# Design review: a nanobody against a Kordia DUF1508 domain-containing protein

The target is a DUF1508 domain-containing protein from Kordia.

Target sequence: MKWKGNKKFKEFITEDGYHLKAEYFQESKYWWIVYKNGKVLYRATSDTEYASSLQTAQAKAQQRMIRHLKSSTS

Starting nanobody, numbered sequentially along the chain: QVQLQESGGGLVQAGGSLRLSCTTSGFTDDNYVLSWFRQAPGEEREFVGEIWAYDGFTRYADSVKGRFTISRDNAKNTFYLQMNSLKTEDTAVYYCARSGNLGVNIYNLGKYDPWGQGTQVTVSS

Structure prediction before any mutation:
């Protein structure tokens, strides 16, 4: 449940194979990415997908994990 | 052993173009990111752009976005940095460097291994 890192990046790893990262990129842009089992599931690819803060990048990554988790469960 | 070697640097007039090469050897898979950095005299190395070898995803620093393009030629084990619309501010030593796919922190230069030796680009007005 706890994110680990510093003021410029955070990561979060789940027992079921999700790995979330949020990272300062440049100026006021924060990049984020979600892995599942070592493969990229989703990553921010455009200016509209970058976040304006580290906390928002973390939230975007978490929302994508939750979306994938809900679509994978029966 | 994994090695990187840059080439293609030189003198070019502002507004011109230049293509740098990063030749790779000893790589056994595509589970890495190939990044370009540059360093002007008296400054720290700064991120220019990167390509993810696995799927070809690229991203660029805002200062070069729209002017620089990274590409790959698998048959030649070479990555390219195509630099267009060059400005005097682009004058620097350019380096290529490798990191693992999970190493997205471009402000931790210690995660890059190996680095190339660098190639000088000089843009005159």
């Amino acid at each position: 449940m706890k994110w680990k890192g510093n003021k410029k990046f955070k990561e979060f790893i789940t027992e079921d194979g999700y790995h979330l990262k949020a990272e300062y990129f440049q100026e006021s842009k924060y990049w984020w990415i979600v892995y599942k089992n070592g493969k990229v599931l989703y990553r921010a690819t455009s200016d509209t997908e970058y976040a304006s803060s580290l906390q928002t990048a973390q939230a975007k990554a978490q929302q994508r994990m939750i979306r994938h988790l809900k679509s994978s469960t029966s | 052993q994994v090695q990187l070697q840059e080439s293609g640097g030189g003198l070019v007039q502002a507004g011109g173009s230049l293509r740098l090469s990063c030749t790779t050897s000893g790589f056994t898979d595509d589970n890495y990111v190939l990044s370009w950095f540059r360093q002007a005299p008296g400054e720290e190395r700064e991120f220019v752009g990167e390509i993810w070898a696995y799927d070809g995803f690229t991203r660029y620093a805002d200062s070069v976005k729209g002017r620089f393009t990274i590409s790959r030629d698998n048959a030649k084990n070479t990555f390219y940095l195509q630099m267009n619309s060059l400005k005097t501010e682009d004058t620097a030593v350019y380096y290529c460097a490798r990191s693992g796919n999970l190493g997205v922190n471009i402000y931790n230069l210690g995660k890059y291994d190996p680095w190339g030796q660098g190639t000088q680009v000089t843009v005159s007005s």

Every structure and binding outcome described here is a computational prediction, not a measurement.

## CDR2 and CDR3 against the target's strands

Predicted affinity after W52V/R59D stands far below that of the starting design, which serves as the template. In the template's CDR2, W52 rests on target W31, I33 and V40, while R59 forms a salt bridge with target E23 and lies against target F25 and W31. The candidate cannot be placed reliably on the target. Valine offers much less hydrophobic surface, and aspartate may repel target E23, so either mutation could be responsible.

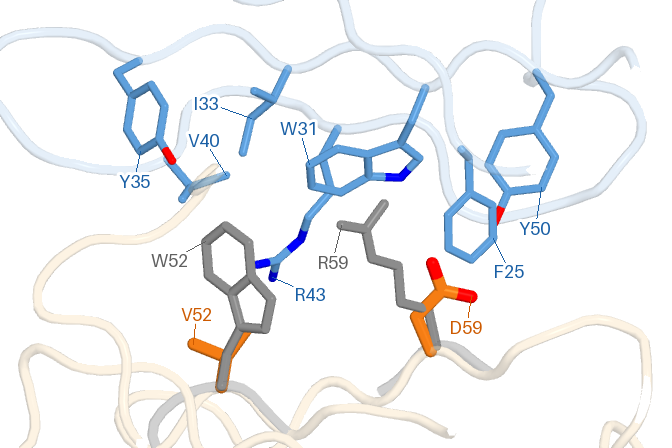
W52V/R59D overlaid on the template's pose, with old side chains in gray, new ones in orange and target residues, including F25, W31, I33 and V40, in blue. In every panel, a dashed line is a polar contact in that particular model; the text goes by what most predictions agree on, which may be fewer bonds.

Following L102W, the nanobody is predicted to bind about as strongly as before. In CDR3, L102 makes a backbone hydrogen bond to target K21 and touches target Y35. Tryptophan keeps both contacts and also reaches target H19. Elsewhere, binder Y107 picks up target K8, while binder Y60 loses its backbone hydrogen bond to target Q26. The larger side chain brings no net advantage, and the template stays.

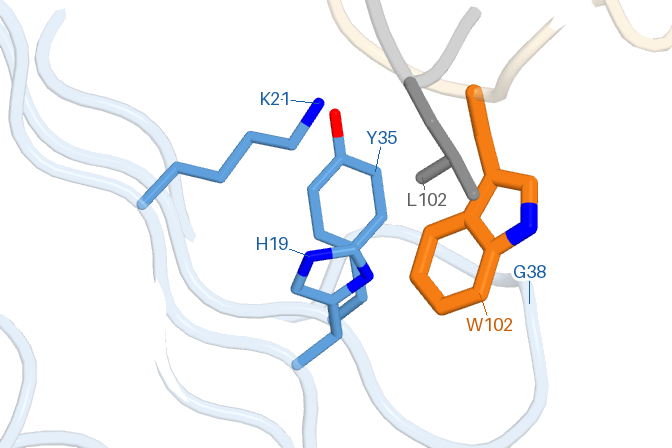
L102W beside target H19, K21, Y35 and G38.

With W52F/S99V in place, modelled binding is about the same as for the template, and neither mutation is kept. Phenylalanine covers target W31, I33 and V40 as tryptophan does, suggesting that a smaller aromatic ring can serve this patch. Binder position 99 has no stable target contact before or after. Binder L102 gains contact with target G38 and binder V104 a backbone hydrogen bond to target K21, while binder Y107 stops packing against target F25.

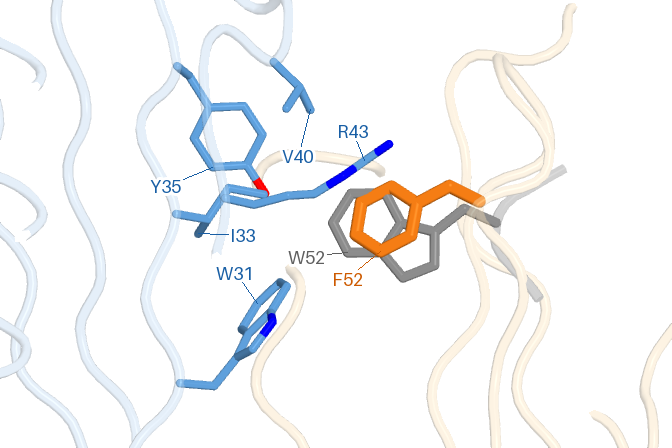
W52F among target W31, I33, Y35, V40 and R43.

The D55P/G103R candidate looks, in the prediction, like a far worse binder than the template. Binder D55 originally forms a salt bridge with target R43, and binder G103 only grazes target K21. No dependable binding geometry emerges after the mutations. Proline removes the negative charge and constrains the backbone, while arginine brings bulk and positive charge near a target lysine. Both are plausible causes.

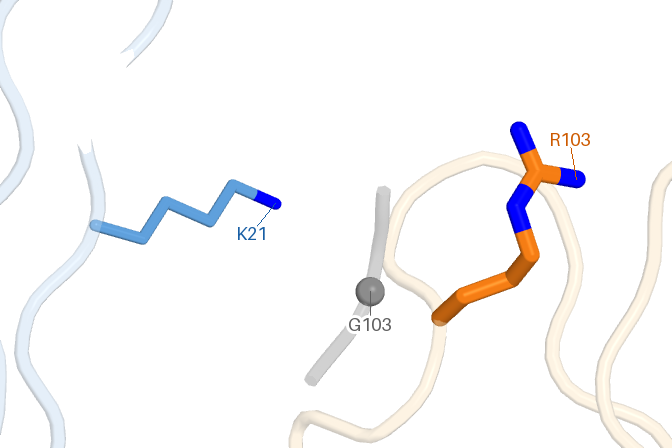
G103R overlaid on the template's pose near target K21.

Computed affinity after V104I stands level with that of the template. Binder V104 only brushes target K21 and E23, whereas isoleucine reaches target W31 and makes a backbone hydrogen bond to K21. Binder Y107 again gains target K8, and binder Y60 again loses its bond to target Q26. The added contacts yield no overall gain, so valine stays.

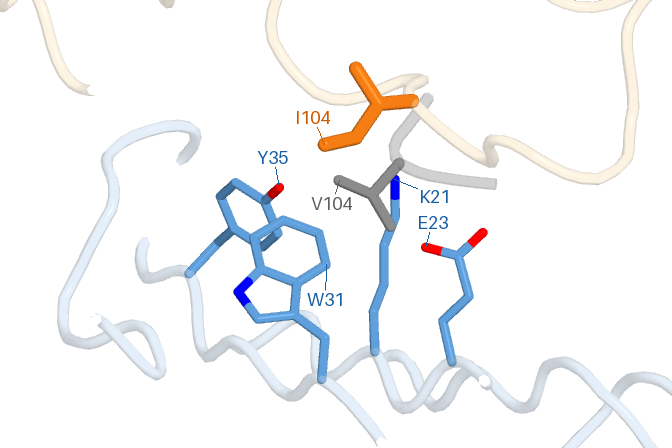
V104I with target K21, E23, W31 and Y35.

Following D55T/Y107I, the nanobody is expected to bind far more weakly, and its position on the target becomes uncertain. Threonine cannot replace the salt bridge from binder D55 to target R43. Isoleucine replaces a tyrosine that lies against target Y24 and F25 and hydrogen-bonds to the F25 backbone. This candidate and D55P/G103R both point to the value of the aspartate, although neither isolates it.

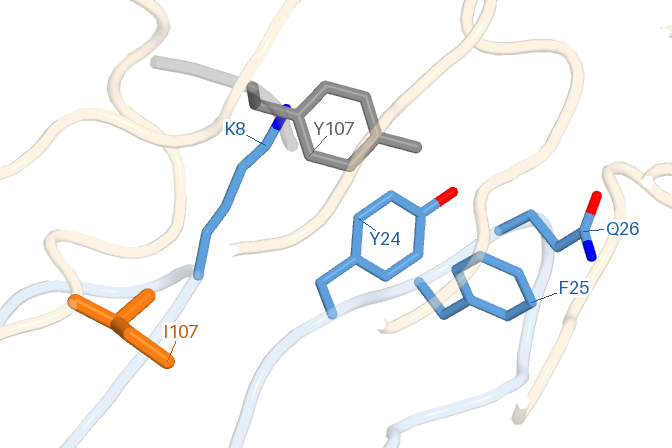
Y107I overlaid on the template's pose near target K8, Y24, F25 and Q26.

## CDR3 near target Y24 and Y35

With Y107E in place, predicted binding is about the same as for the template, which is still the starting design. Glutamate gives up the tyrosine's contacts with target F25, keeps target Y24, and adds packing and a salt bridge with target K8. The bond from binder Y60 to target Q26 also disappears. The new charge pair may offset these losses, and an aromatic ring appears dispensable here.

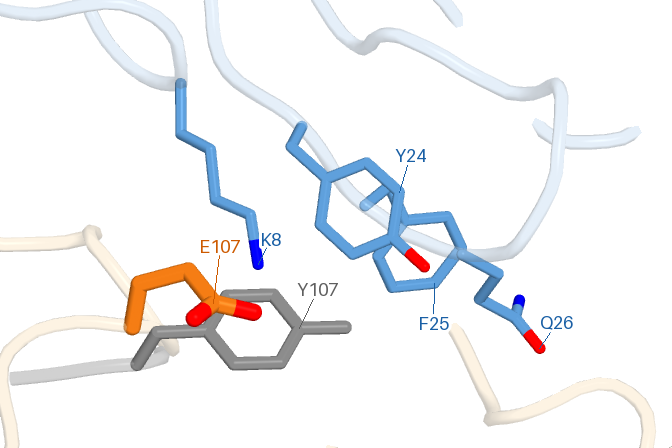
Y107E alongside target K8, Y24, F25 and Q26.

The N101L candidate is modelled as a better binder than the template and takes its place. Binder N101 scarcely meets target Y35, whereas L101 makes a backbone hydrogen bond to it. Binder V104 gains a backbone hydrogen bond to target K21, and binder Y54 now touches target V40 and hydrogen-bonds to target R43, although binder Y107 loses its packing against target F25. Since the gains involve the backbone and other residues, leucine may act by changing how the loops settle.

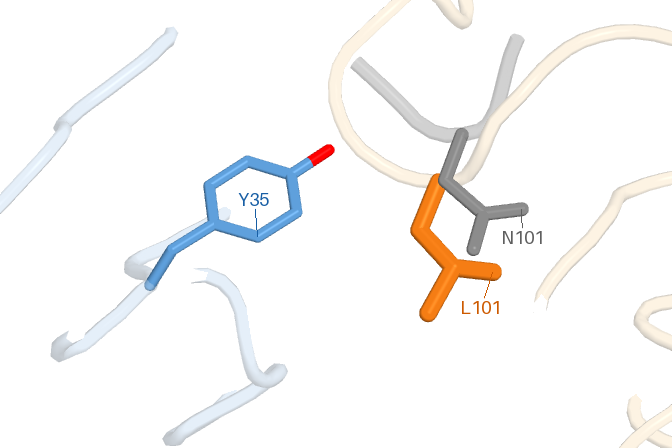
N101L next to target Y35.

Predicted affinity after Y107N stands above that of the template, so this mutation is carried forward with N101L. The tyrosine touches target Y24 and hydrogen-bonds to the backbone of target F25. Asparagine bonds to the Y24 backbone instead and sits against both target K8 and Y24. A short, neutral amide seems well suited to this stretch of accessible backbone. The gain comes even though binder Y60 loses its bond to target Q26 and binder D62 approaches the similarly charged target D47.

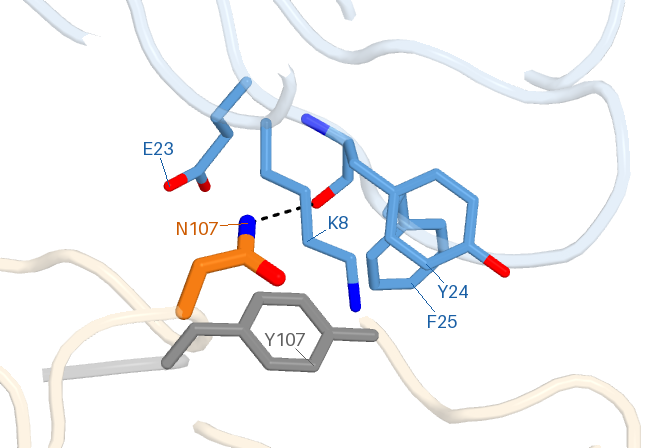
Y107N with target K8, E23, Y24 and F25.

## The loop contacts around target R43, Y35 and K8

Following F57Q/L101F, the nanobody is predicted to bind far more weakly than the template. Binder F57 lies against target R43 and T45, while glutamine touches and hydrogen-bonds to R43 but loses T45. Binder F101 retains the backbone bond to target Y35 and adds packing against target Y35, G38 and V40, as binder L102 loses target H19. The contacts do not readily explain so large a drop. Losing the ring at 57 or crowding the loop at 101 could contribute.

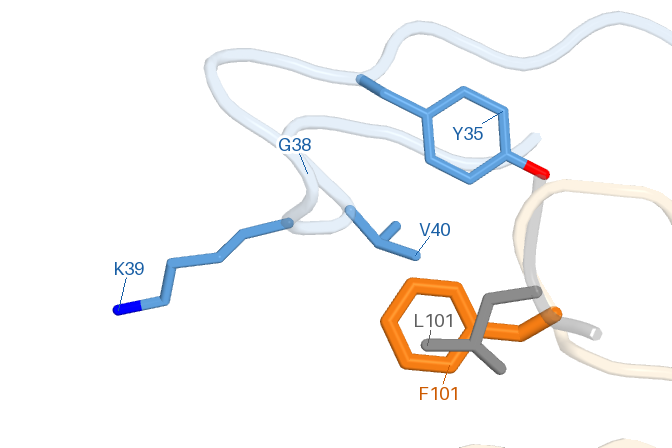
L101F beside target Y35, G38, K39 and V40.

With N107R in place, computed binding is weaker than for the template. Arginine still touches target Y24, but its hydrogen bond moves from the backbone of Y24 to that of target F25. Where asparagine rests against target K8, there are now two positive charges close together, and their repulsion probably contributes to the loss.

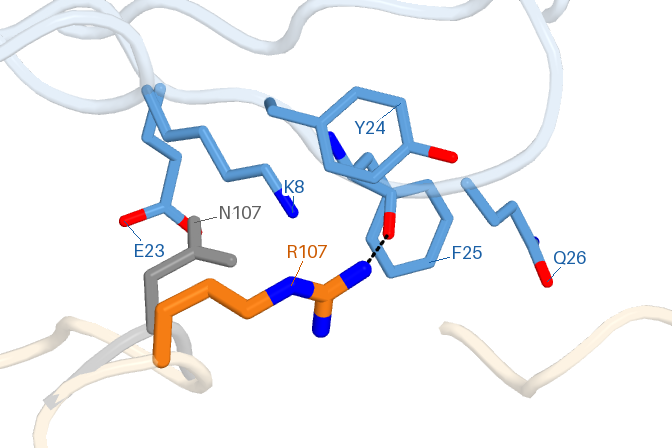
N107R near target K8, Y24 and F25.

The W52M/V104E candidate looks like a worse binder than the template in the prediction. Of the tryptophan's partners, target W31, I33 and V40, methionine retains only I33. Binder E104 exchanges the valine's backbone bond to target K21 for a hydrogen bond to target N6 and contact with target F9. CDR3 also rearranges, with L101 and G103 bonding to target K21 in place of L102, and binder Y54 loses its bond to target R43. Either poorer coverage of the hydrophobic patch or the shifted loop could account for the result.

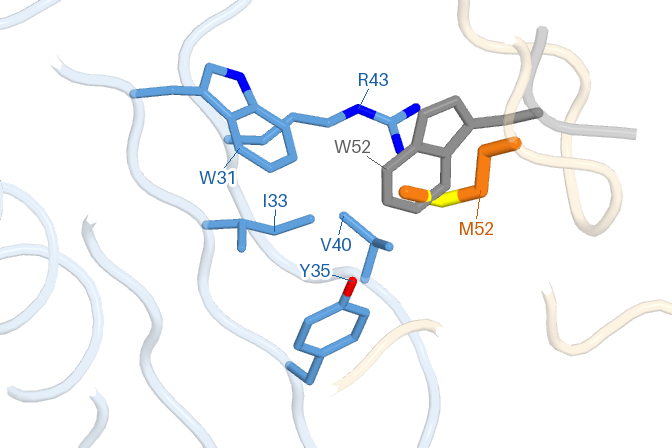
W52M among target W31, I33, Y35 and V40.

Modelled affinity after L102Y stands below that of the template. Tyrosine preserves the leucine's packing against target H19, Y35 and G38 and its backbone bond to target K21, and adds a hydrogen bond to the G38 backbone. These contacts leave the decline unexplained, and they show why an extra hydrogen bond alone is poor grounds for keeping a mutation.

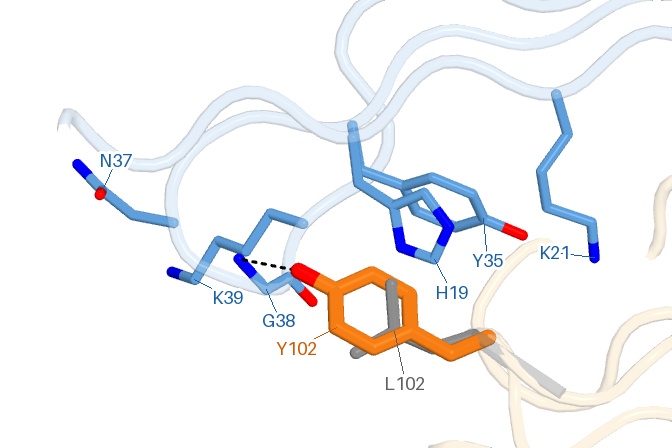
L102Y with target H19, K21, Y35 and G38.

Following F57E/G103Q, the nanobody is expected to bind more weakly. Glutamate keeps the phenylalanine's contact with target R43 but loses target T45, and it forms no salt bridge despite its complementary charge. Glutamine at binder position 103 only skims target K21, as glycine does. A flat ring may suit the R43 and T45 surface better than a polar side chain, though replacing the flexible glycine could also carry a cost.

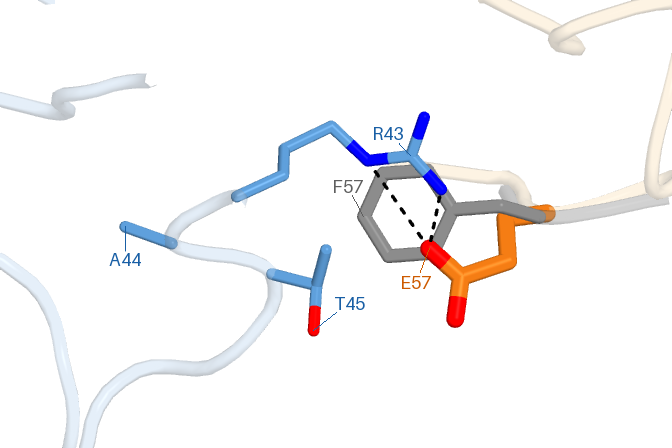
F57E next to target R43, A44 and T45.

With N107W in place, predicted binding is weaker than for the template. Tryptophan reproduces the asparagine's contacts with target K8 and Y24, including the hydrogen bond to the Y24 backbone. Farther away, binder Y60 regains its bond to target Q26 and binder D62 moves clear of target D47, but binder R59 loses its salt bridge with target E23. Accommodating the large ring may shift the nanobody at the expense of that charge pair.

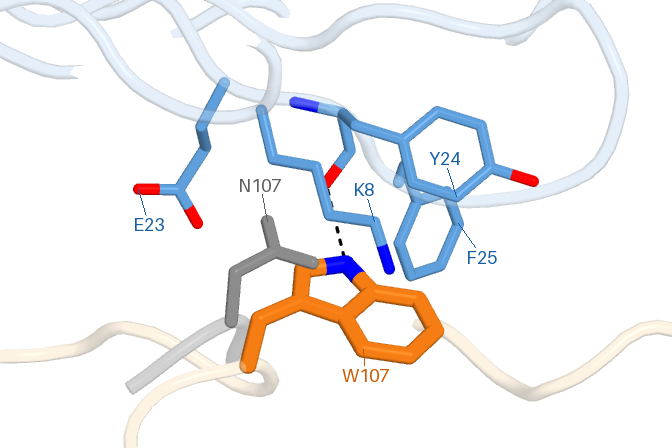
N107W alongside target K8, E23, Y24 and F25.

## CDR2 near target V40 and CDR3 near target Y24

The Y54G/S99A candidate is modelled as a better binder than the template, and both mutations join N101L/Y107N in the new template. Glycine gives up the tyrosine's hydrogen bond to target R43, and neither G54 nor A99 of the binder makes a lasting target contact. However, binder W52 now reaches target Y35 and binder N107 adds a hydrogen bond to the backbone of target K8, while binder L102 loses target H19. The smaller residues may let the loops seat more favorably, but the gain cannot be assigned to either alone.

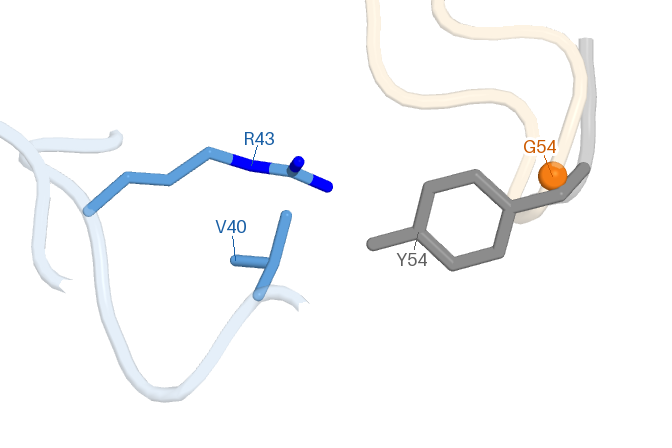
Y54G near target V40 and R43.

Computed affinity after N107H stands below that of the template. Asparagine touches target K8 and Y24 and hydrogen-bonds to the backbone of each. Histidine keeps the Y24 packing, loses K8, and bonds to the backbone of target F25, much as tyrosine does. Binder L102 recovers target H19. The ring seems unable to match the amide's hydrogen-bond geometry, and asparagine stays.

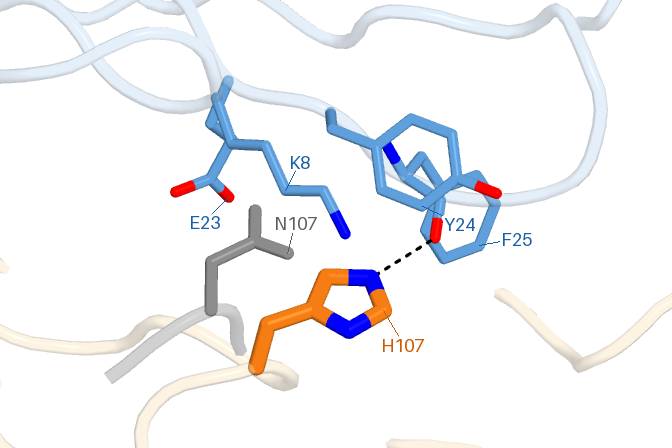
N107H with target K8, E23, Y24 and F25.

## The interface as a whole

The best design in the series carries Y54G/S99A/N101L/Y107N. Its predicted binding is far stronger than that of the starting nanobody, and its interface is modelled with confidence.

Final sequence: QVQLQESGGGLVQAGGSLRLSCTTSGFTDDNYVLSWFRQAPGEEREFVGEIWAGDGFTRYADSVKGRFTISRDNAKNTFYLQMNSLKTEDTAVYYCARAGLLGVNINNLGKYDPWGQGTQVTVSS

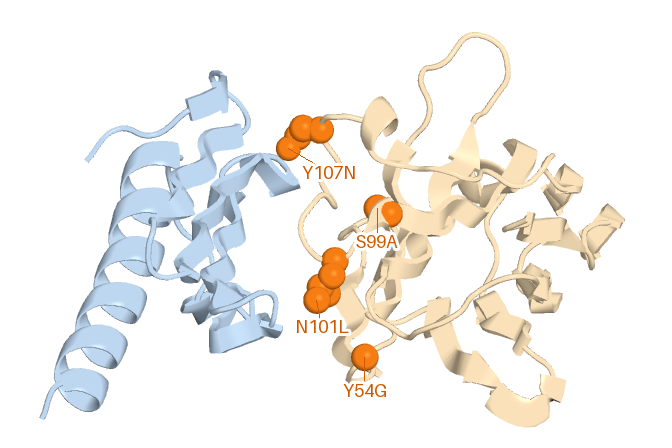
The final complex, with the target in pale blue, the nanobody in pale orange and side chains that differ from the start as orange spheres.

The predictions favor a binder that covers the target's strands with hydrophobic side chains and matches the charges around them. Binder position 52 suits an aromatic ring over target W31, I33 and V40, and binder F57 supplies another over target R43 and T45. Binder D55 and R59 pair with target R43 and E23, respectively. Candidates that remove these rings or charges all fare worse, although each carries a second mutation. The binder's framework also takes part, with F47 on target F25, D62 at target Q26 and K29, and K65 at target D47, but these positions are untested.

In CDR3, the predictions favor backbone hydrogen bonds supported by side chains of modest size: leucine at 101 and 102, valine or isoleucine at 104, and asparagine at 107. Together these engage target Y35, K21, K8 and Y24. Glycine at binder position 54 and alanine at 99 are favored as a pair, and glycine remains the cautious choice at 103.

The mutations to avoid on the same evidence are arginine, histidine or tryptophan at binder position 107 and tyrosine at 102. Phenylalanine at 101 and glutamate at 104 are suspect, though seen only in combination. Against this target, enlarging a CDR3 side chain to add contacts is an unreliable route to stronger predicted binding.